Tuning a minibinder against a DUF5753 protein

The starting design is a 76-residue minibinder that lays its first strand between strands of its target, a DUF5753 domain-containing protein from Streptomyces albidoflavus. Everything said here about structures and binding comes from computed predictions, not from measurements.

The target sequence, which may represent one domain of the protein, is: MRLGVPGLLQTEAYARELLRTWRPGDEGWSETQVILRRKRQARLFSDDPPMLSVLVDEAALTRQIGTPEVMRTQLEFVLGMVDTPTCEIQMVPASLGAHGLLGGTLILMTTPRGQTYAYEEAISTGTLVEAPERLQHLGRHWDRLWGRSLSPMETARYLKNALEALP

The starting binder is: PPPLRVRLVYFDSDDPPPEPDPNPDPNDPAFIRVDEDGDIIIVVDEDGEANVVIIDPEGSIYLEVFTEEELAEFLR

Binder residues 4 to 10 form backbone hydrogen bonds with target residues 51 to 57 on one side and 106 to 110 on the other. The binder's second and third strands cover target Tyr117 and Tyr119, while its fourth and fifth meet a helix bearing target Arg37, Arg40 and Arg43. Each round mutates the reference, meaning the best design so far, and is compared with it.

Round 1. Leu4Tyr ranks far worse than the starting design. Binder Leu4, in the loop before the first strand, rests against target Pro50 and bonds through its backbone to target Met51. Tyrosine brings a ring with a polar hydroxyl, which can be costly to bury. The variant cannot be placed reliably on the target, however, so no new contacts are available to reveal the cause. Leucine stays.

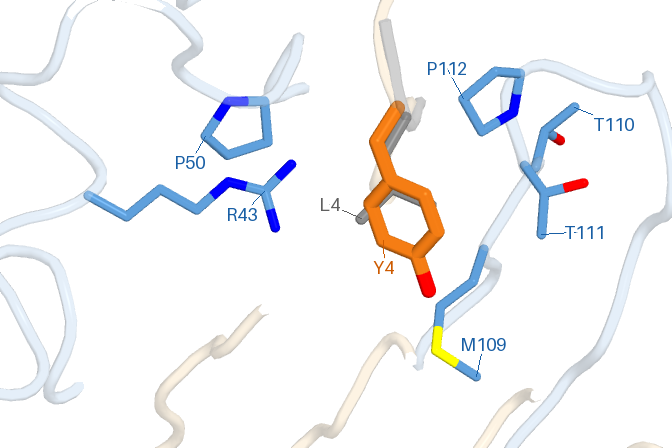
Leu4Tyr near target Pro50, Met109, Thr110 and Thr111, with the old side chain in gray, the new one in orange and target residues in blue. Here and below, any dashes link polar atoms that lie close in one sampled model; the description keeps to bonds found in a majority of the models.

Round 2. With Glu19Asn, the binder is predicted to bind more tightly. This loop residue keeps its backbone hydrogen bond with target Gly126, and its backbone gains another to target Thr125. The shorter, neutral side chain may therefore act indirectly, by helping the loop settle against the target. This variant becomes the reference.

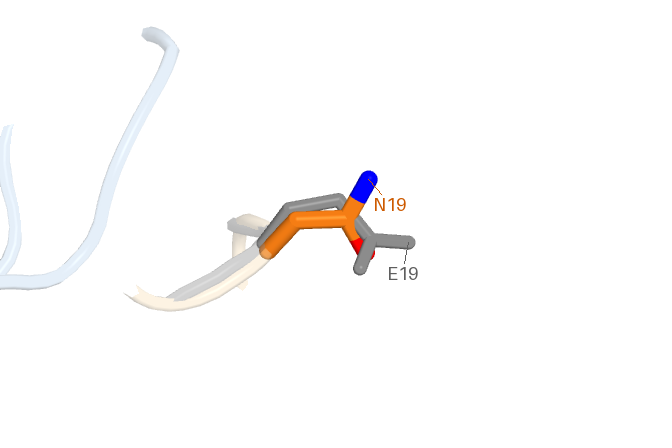
Glu19Asn, with no target residue near enough to be drawn.

Round 3. Asp12Asn, Val44Phe and Ile54Met together have a strongly negative predicted effect. Binder Asp12, just past the first strand, forms a salt bridge with target Arg63. Neutral asparagine loses it, along with contact to target Ala60. Binder Phe44 keeps target Tyr117 and adds Met109, while binder Met54 lies against target Arg40 as isoleucine did. Binder Asn19 also loses its bond to target Thr125. The missing charge pair is a plausible cause, though it is not tested alone. The reference is unchanged.

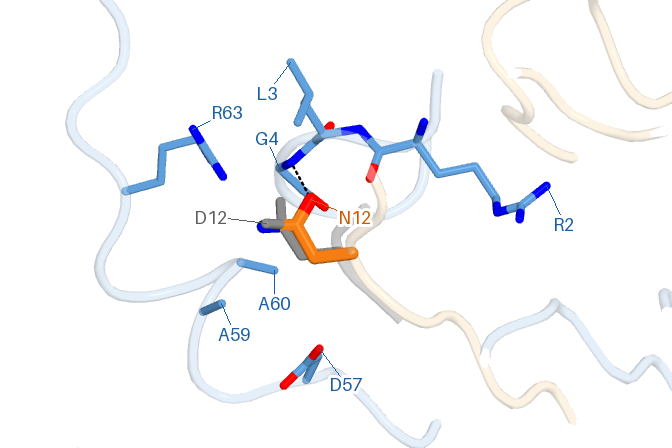
Asp12Asn among target Leu3, Gly4, Ala59, Ala60 and Arg63.

Round 4. The modelled interface deteriorates with Val9Ile and Asn19Glu. In the first strand, binder Ile9 keeps valine's hydrophobic contacts with target Leu55, Leu106 and Trp142, and also reaches Leu145. Restoring binder Glu19 removes the bond to target Thr125, and contacts from binder Phe11 to target His99 and from binder Leu63 to target Leu8 disappear. Given round 2, the reversal at position 19 is the likelier culprit. Neither mutation is kept.

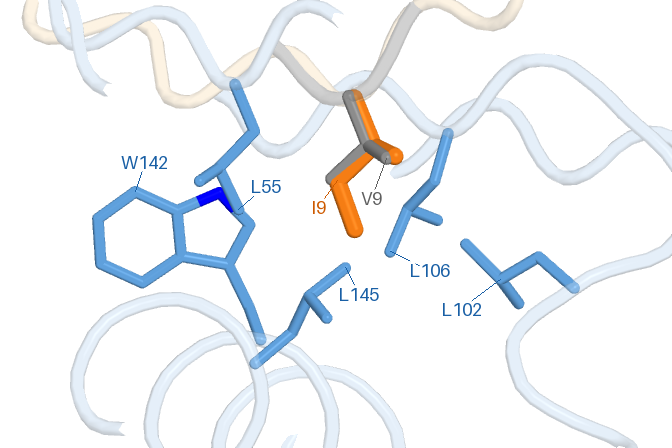
Val9Ile beside target Leu55, Leu106, Trp142 and Leu145.

Round 5. Combining Leu4Phe, Asp37Leu and Tyr62Trp gives a design that ranks far worse. No dependable bound arrangement emerges. In the reference, binder Leu4 touches target Pro50, and binder Asp37 is a loop residue with no lasting target contact. Binder Tyr62, in the fifth strand, lies against target Gly7, Leu8, Arg37 and Arg40 and hydrogen-bonds to Arg37. Tryptophan is bulkier and lacks the hydroxyl, so it may fit poorly, but any of the mutations could be responsible. The set is dropped.

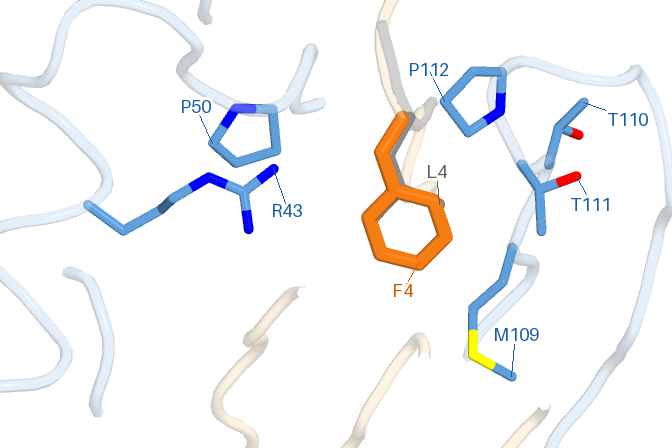
Leu4Phe near target Pro50, Met109, Thr110 and Thr111.

Round 6. Val9Ile on its own ranks about the same as the reference. The added carbon again reaches target Leu145. Binder Phe11 gains contact with target Leu101 and binder Glu58 a backbone bond with target Arg2, while binder Leu63 loses target Leu8. This hydrophobic site seems to accept either branched side chain, which supports blaming Asn19Glu in round 4. Valine remains for now.

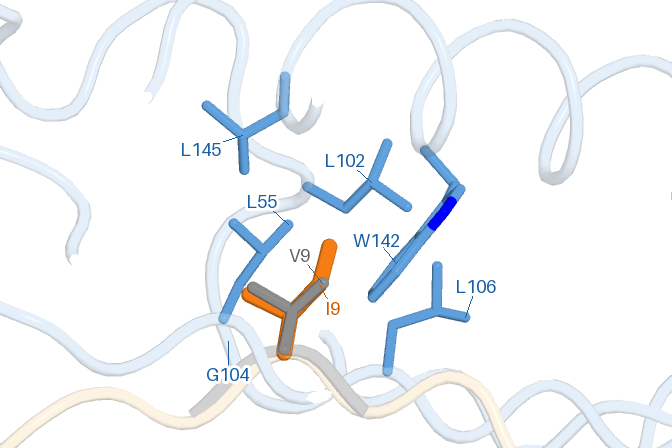
Val9Ile with target Leu55, Gly104, Leu106, Trp142 and Leu145.

Round 7. The Glu58Val variant is predicted to bind more weakly. Both side chains at this binder loop position touch target Trp22, and the only contact lost lies elsewhere, between binder Ile32 and target Leu128. The contacts do not readily explain the result, although a long, polar side chain may suit the loop better than a short, branched one. Glutamate stays.

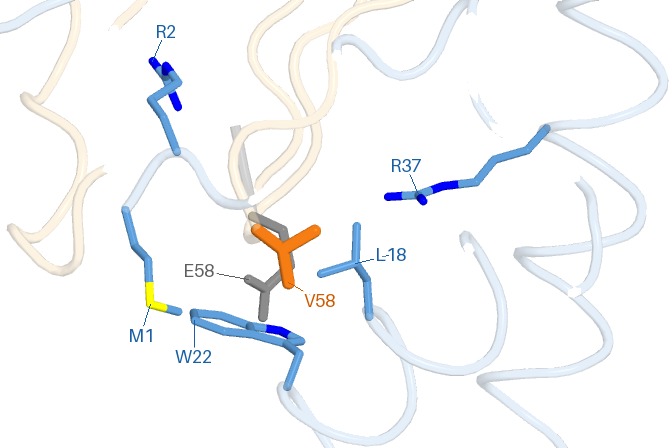
Glu58Val near target Arg2, Trp22 and Arg37.

Round 8. For Ile42Ala with Ile61Glu, the predicted effect is strongly negative. The model no longer finds a convincing placement. In the reference, binder Ile42 in the third strand leans on target Tyr119. Binder Ile61 in the fifth touches target Thr105 and Ile107 and bonds through its backbone to target Leu8. Alanine removes hydrophobic bulk and glutamate puts a charge in a largely nonpolar site, so either could do the damage. Both isoleucines are retained.

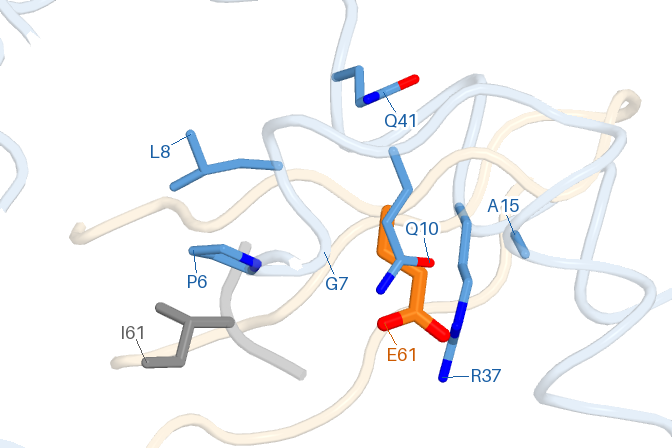
Ile61Glu, with the variant laid onto the earlier design's pose, near target Gly7, Leu8, Gln10 and Arg37.

Round 9. Leu4Ile, Asn19Gln and Leu63Arg make the design rank far worse. Its position on the target becomes uncertain. The mutations change the branching of binder residue 4 beside target Pro50, lengthen binder residue 19 in the loop bonded to target Thr125 and Gly126, and charge binder residue 63, which had rested on target Leu8 and Pro50. Arginine looks ill suited to those nonpolar partners, but its share of the loss is unknown. None is carried forward.

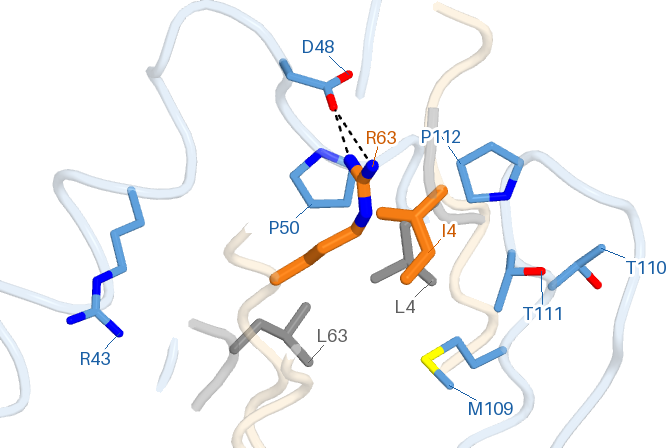
Leu4Ile and Leu63Arg near target Arg43, Asp48, Pro50 and Met109.

Round 10. Weaker binding is predicted for Phe11Glu, Pro16Asp and Val65Tyr. At the end of the first strand, binder Phe11 lies against target Asp57 and His99, whereas glutamate touches only target Gly104. Binder Tyr10 also loses its backbone bond with target Asp57, and binder Asp12 sits less closely against target Arg63. Binder Asp16 gains a hydrogen bond to the backbone of target Met1, and binder Tyr65 keeps contact with target Arg43. Trading a ring for an acid near another acid may outweigh the gain. The reference stands.

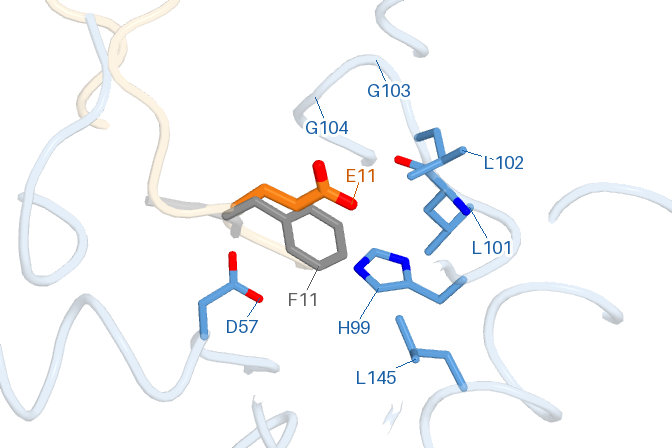
Phe11Glu among target Asp57, His99, Leu101 and Gly104.

Round 11. The modelled interface deteriorates sharply with Asp15Asn, Glu46Ala and Glu64Arg. Binder residue 15 only grazes the target in either form. Binder Glu46, in the third strand, hydrogen-bonds to target Thr111 and the backbone of Arg113, and alanine keeps no stable contact. Binder Arg64 loses the backbone bond that glutamate made to target Arg43, and brings positive charge near target Lys39, Arg40 and Arg43. Lost bonds and repulsion may both contribute. All three mutations are discarded.

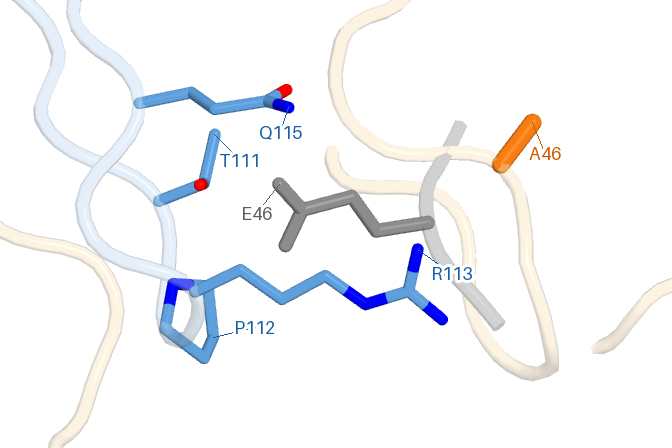
Glu46Ala beside target Thr111, Pro112, Arg113 and Gln115.

Round 12. Pro3Tyr with Asp12Arg is predicted to bind far more weakly. Binder residue 3 touches target Met51 either way. Binder Arg12, however, has no lasting contact, giving up the salt bridge with target Arg63 and the hydrogen bond to the backbone of target Gly4. Backbone bonds from binder Tyr10 to target Asp57 and binder Ser13 to target Arg2 also vanish. Together with round 3, this suggests that position 12 needs its negative charge, though neither round isolates it. The pair is rejected.

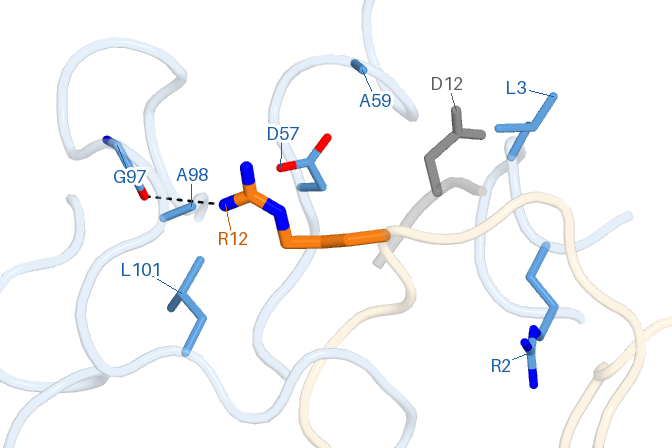
Asp12Arg near target Arg2, Leu3, Asp57 and Ala59.

Round 13. The single mutation Pro18Trp ranks far worse. Binder Pro18 nestles against target Glu121, Ser124 and Thr125, and with tryptophan no trustworthy complex is obtained. Proline is compact and restricts the backbone, so replacing it with a large ring may crowd the site or loosen the loop. Proline stays.

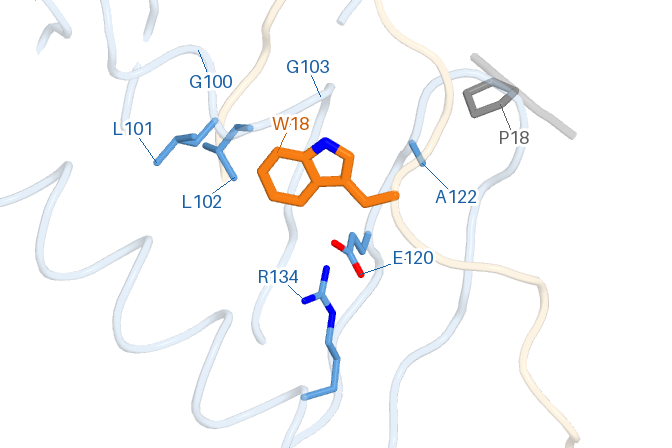
Pro18Trp, with the variant laid onto the earlier design's pose, near target Leu101, Leu102, Glu120 and Ala122.

Round 14. With Val9Ile, Tyr10Gln and Val65Leu, the modelled interface improves. Binder Ile9 touches target Leu55 and Trp142 and keeps the backbone bond to Leu106. Binder Gln10 gives up tyrosine's contacts with target Val5 and Pro6 and its backbone bonds with Leu55 and Asp57, but meets target Arg2 and hydrogen-bonds to Thr105. Binder Leu65 rests on target Arg43 as valine did, while binder Asp12 loses close packing with target Ala60 and Arg63. Since Val9Ile alone was neutral, the gain probably involves position 10 or 65, perhaps through glutamine's new bond. All three mutations enter the reference.

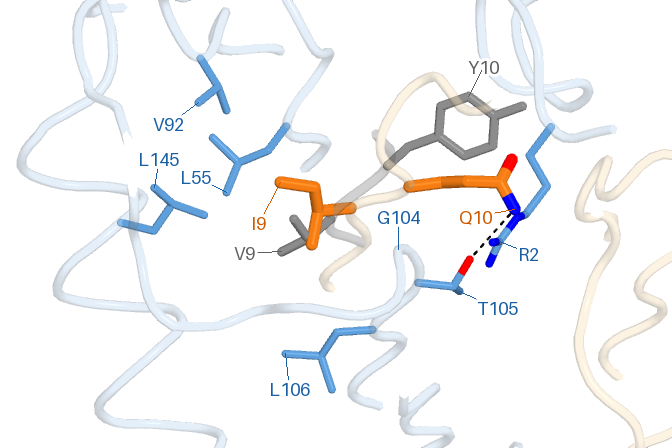
Val9Ile and Tyr10Gln among target Arg2, Leu55, Thr105 and Leu106.

Round 15. Glu58Ala, Leu63Ala and Leu65Ile have a strongly negative predicted effect. In the current reference, binder Glu58 hydrogen-bonds to target Trp22 and touches Trp29, and alanine does neither. Binder Ala63 is too short to keep leucine's packing against target Leu8 and Pro50, while binder Ile65 still meets target Arg43. Elsewhere some contacts form, but others break, including the bond from binder Gln10 to target Thr105. The two shortened side chains are the likeliest causes. The reference is retained.

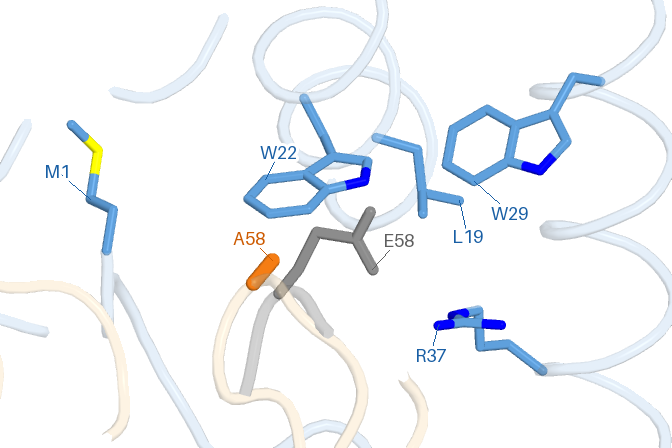
Glu58Ala near target Leu19, Trp22, Trp29 and Arg37.

Round 16. Tighter binding is predicted for Pro1Gln with Leu4Phe. Binder Gln1 settles against target Pro112, which proline only brushed. Binder Phe4 keeps the backbone bond with target Met51 but trades target Pro50 for Met109, Thr110 and Thr111, and binder Ile42 also gains target Met109. The ring may fill this site more fully, although the two mutations are not separated. Phe4 is evidently tolerable here, so the loss in round 5 may reflect its companion mutations or the earlier background. Tyrosine's result in round 1 could likewise reflect its hydroxyl or the background. Both mutations are kept.

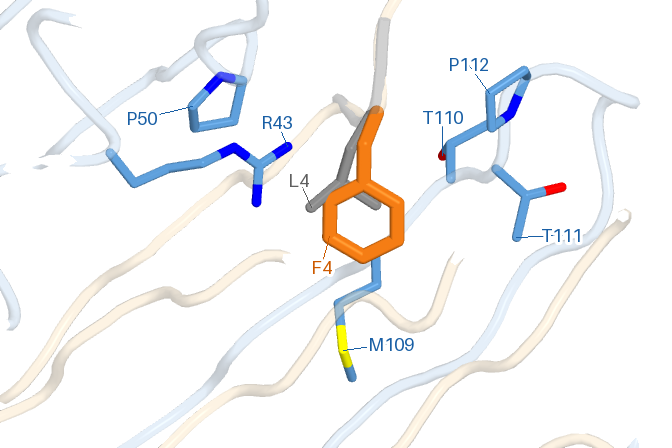
Leu4Phe with target Pro50, Met109, Thr110 and Thr111.

The best design overall carries Pro1Gln, Leu4Phe, Val9Ile, Tyr10Gln, Glu19Asn and Val65Leu. It ranks far better than the start, and its interface is predicted with confidence. Its sequence is: QPPFRVRLIQFDSDDPPPNPDPNPDPNDPAFIRVDEDGDIIIVVDEDGEANVVIIDPEGSIYLELFTEEELAEFLR

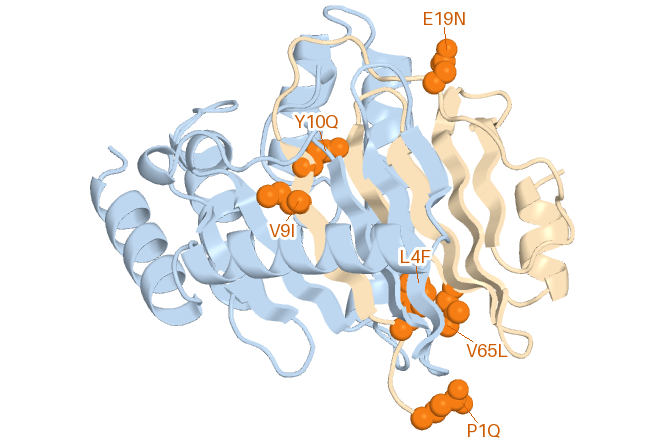
The whole final complex, with the target in pale blue, the binder in pale orange and side chains that differ from the start as orange spheres.

For this target, the predictions favor a binder strand paired with the target strands around Ser53 and Leu108. Along it, they favor valine or isoleucine at binder position 9 against target Leu55 and Trp142, and phenylalanine at 11 by target His99. The best combination also has phenylalanine at 4 against target Met109 and glutamine at 10 bonded to target Thr105. In the following loop, the preferred binder residues are aspartate at 12, paired with target Arg63, and proline at 18 and asparagine at 19, beside target Thr125.

Across the rest of the interface, the predictions favor hydrophobic side chains at binder positions 42, 61 and 63, tyrosine at 62, and glutamates at 46 and 58 facing target Thr111 and Trp22. Single mutations argue against tyrosine at binder position 4, tryptophan at 18 and valine at 58. Combined mutations give less certain warnings: avoid removing the charge at 12, trimming contacting side chains to alanine, placing charges at 11, 61 or 63, or adding positive charge opposite the target's arginine-rich helix.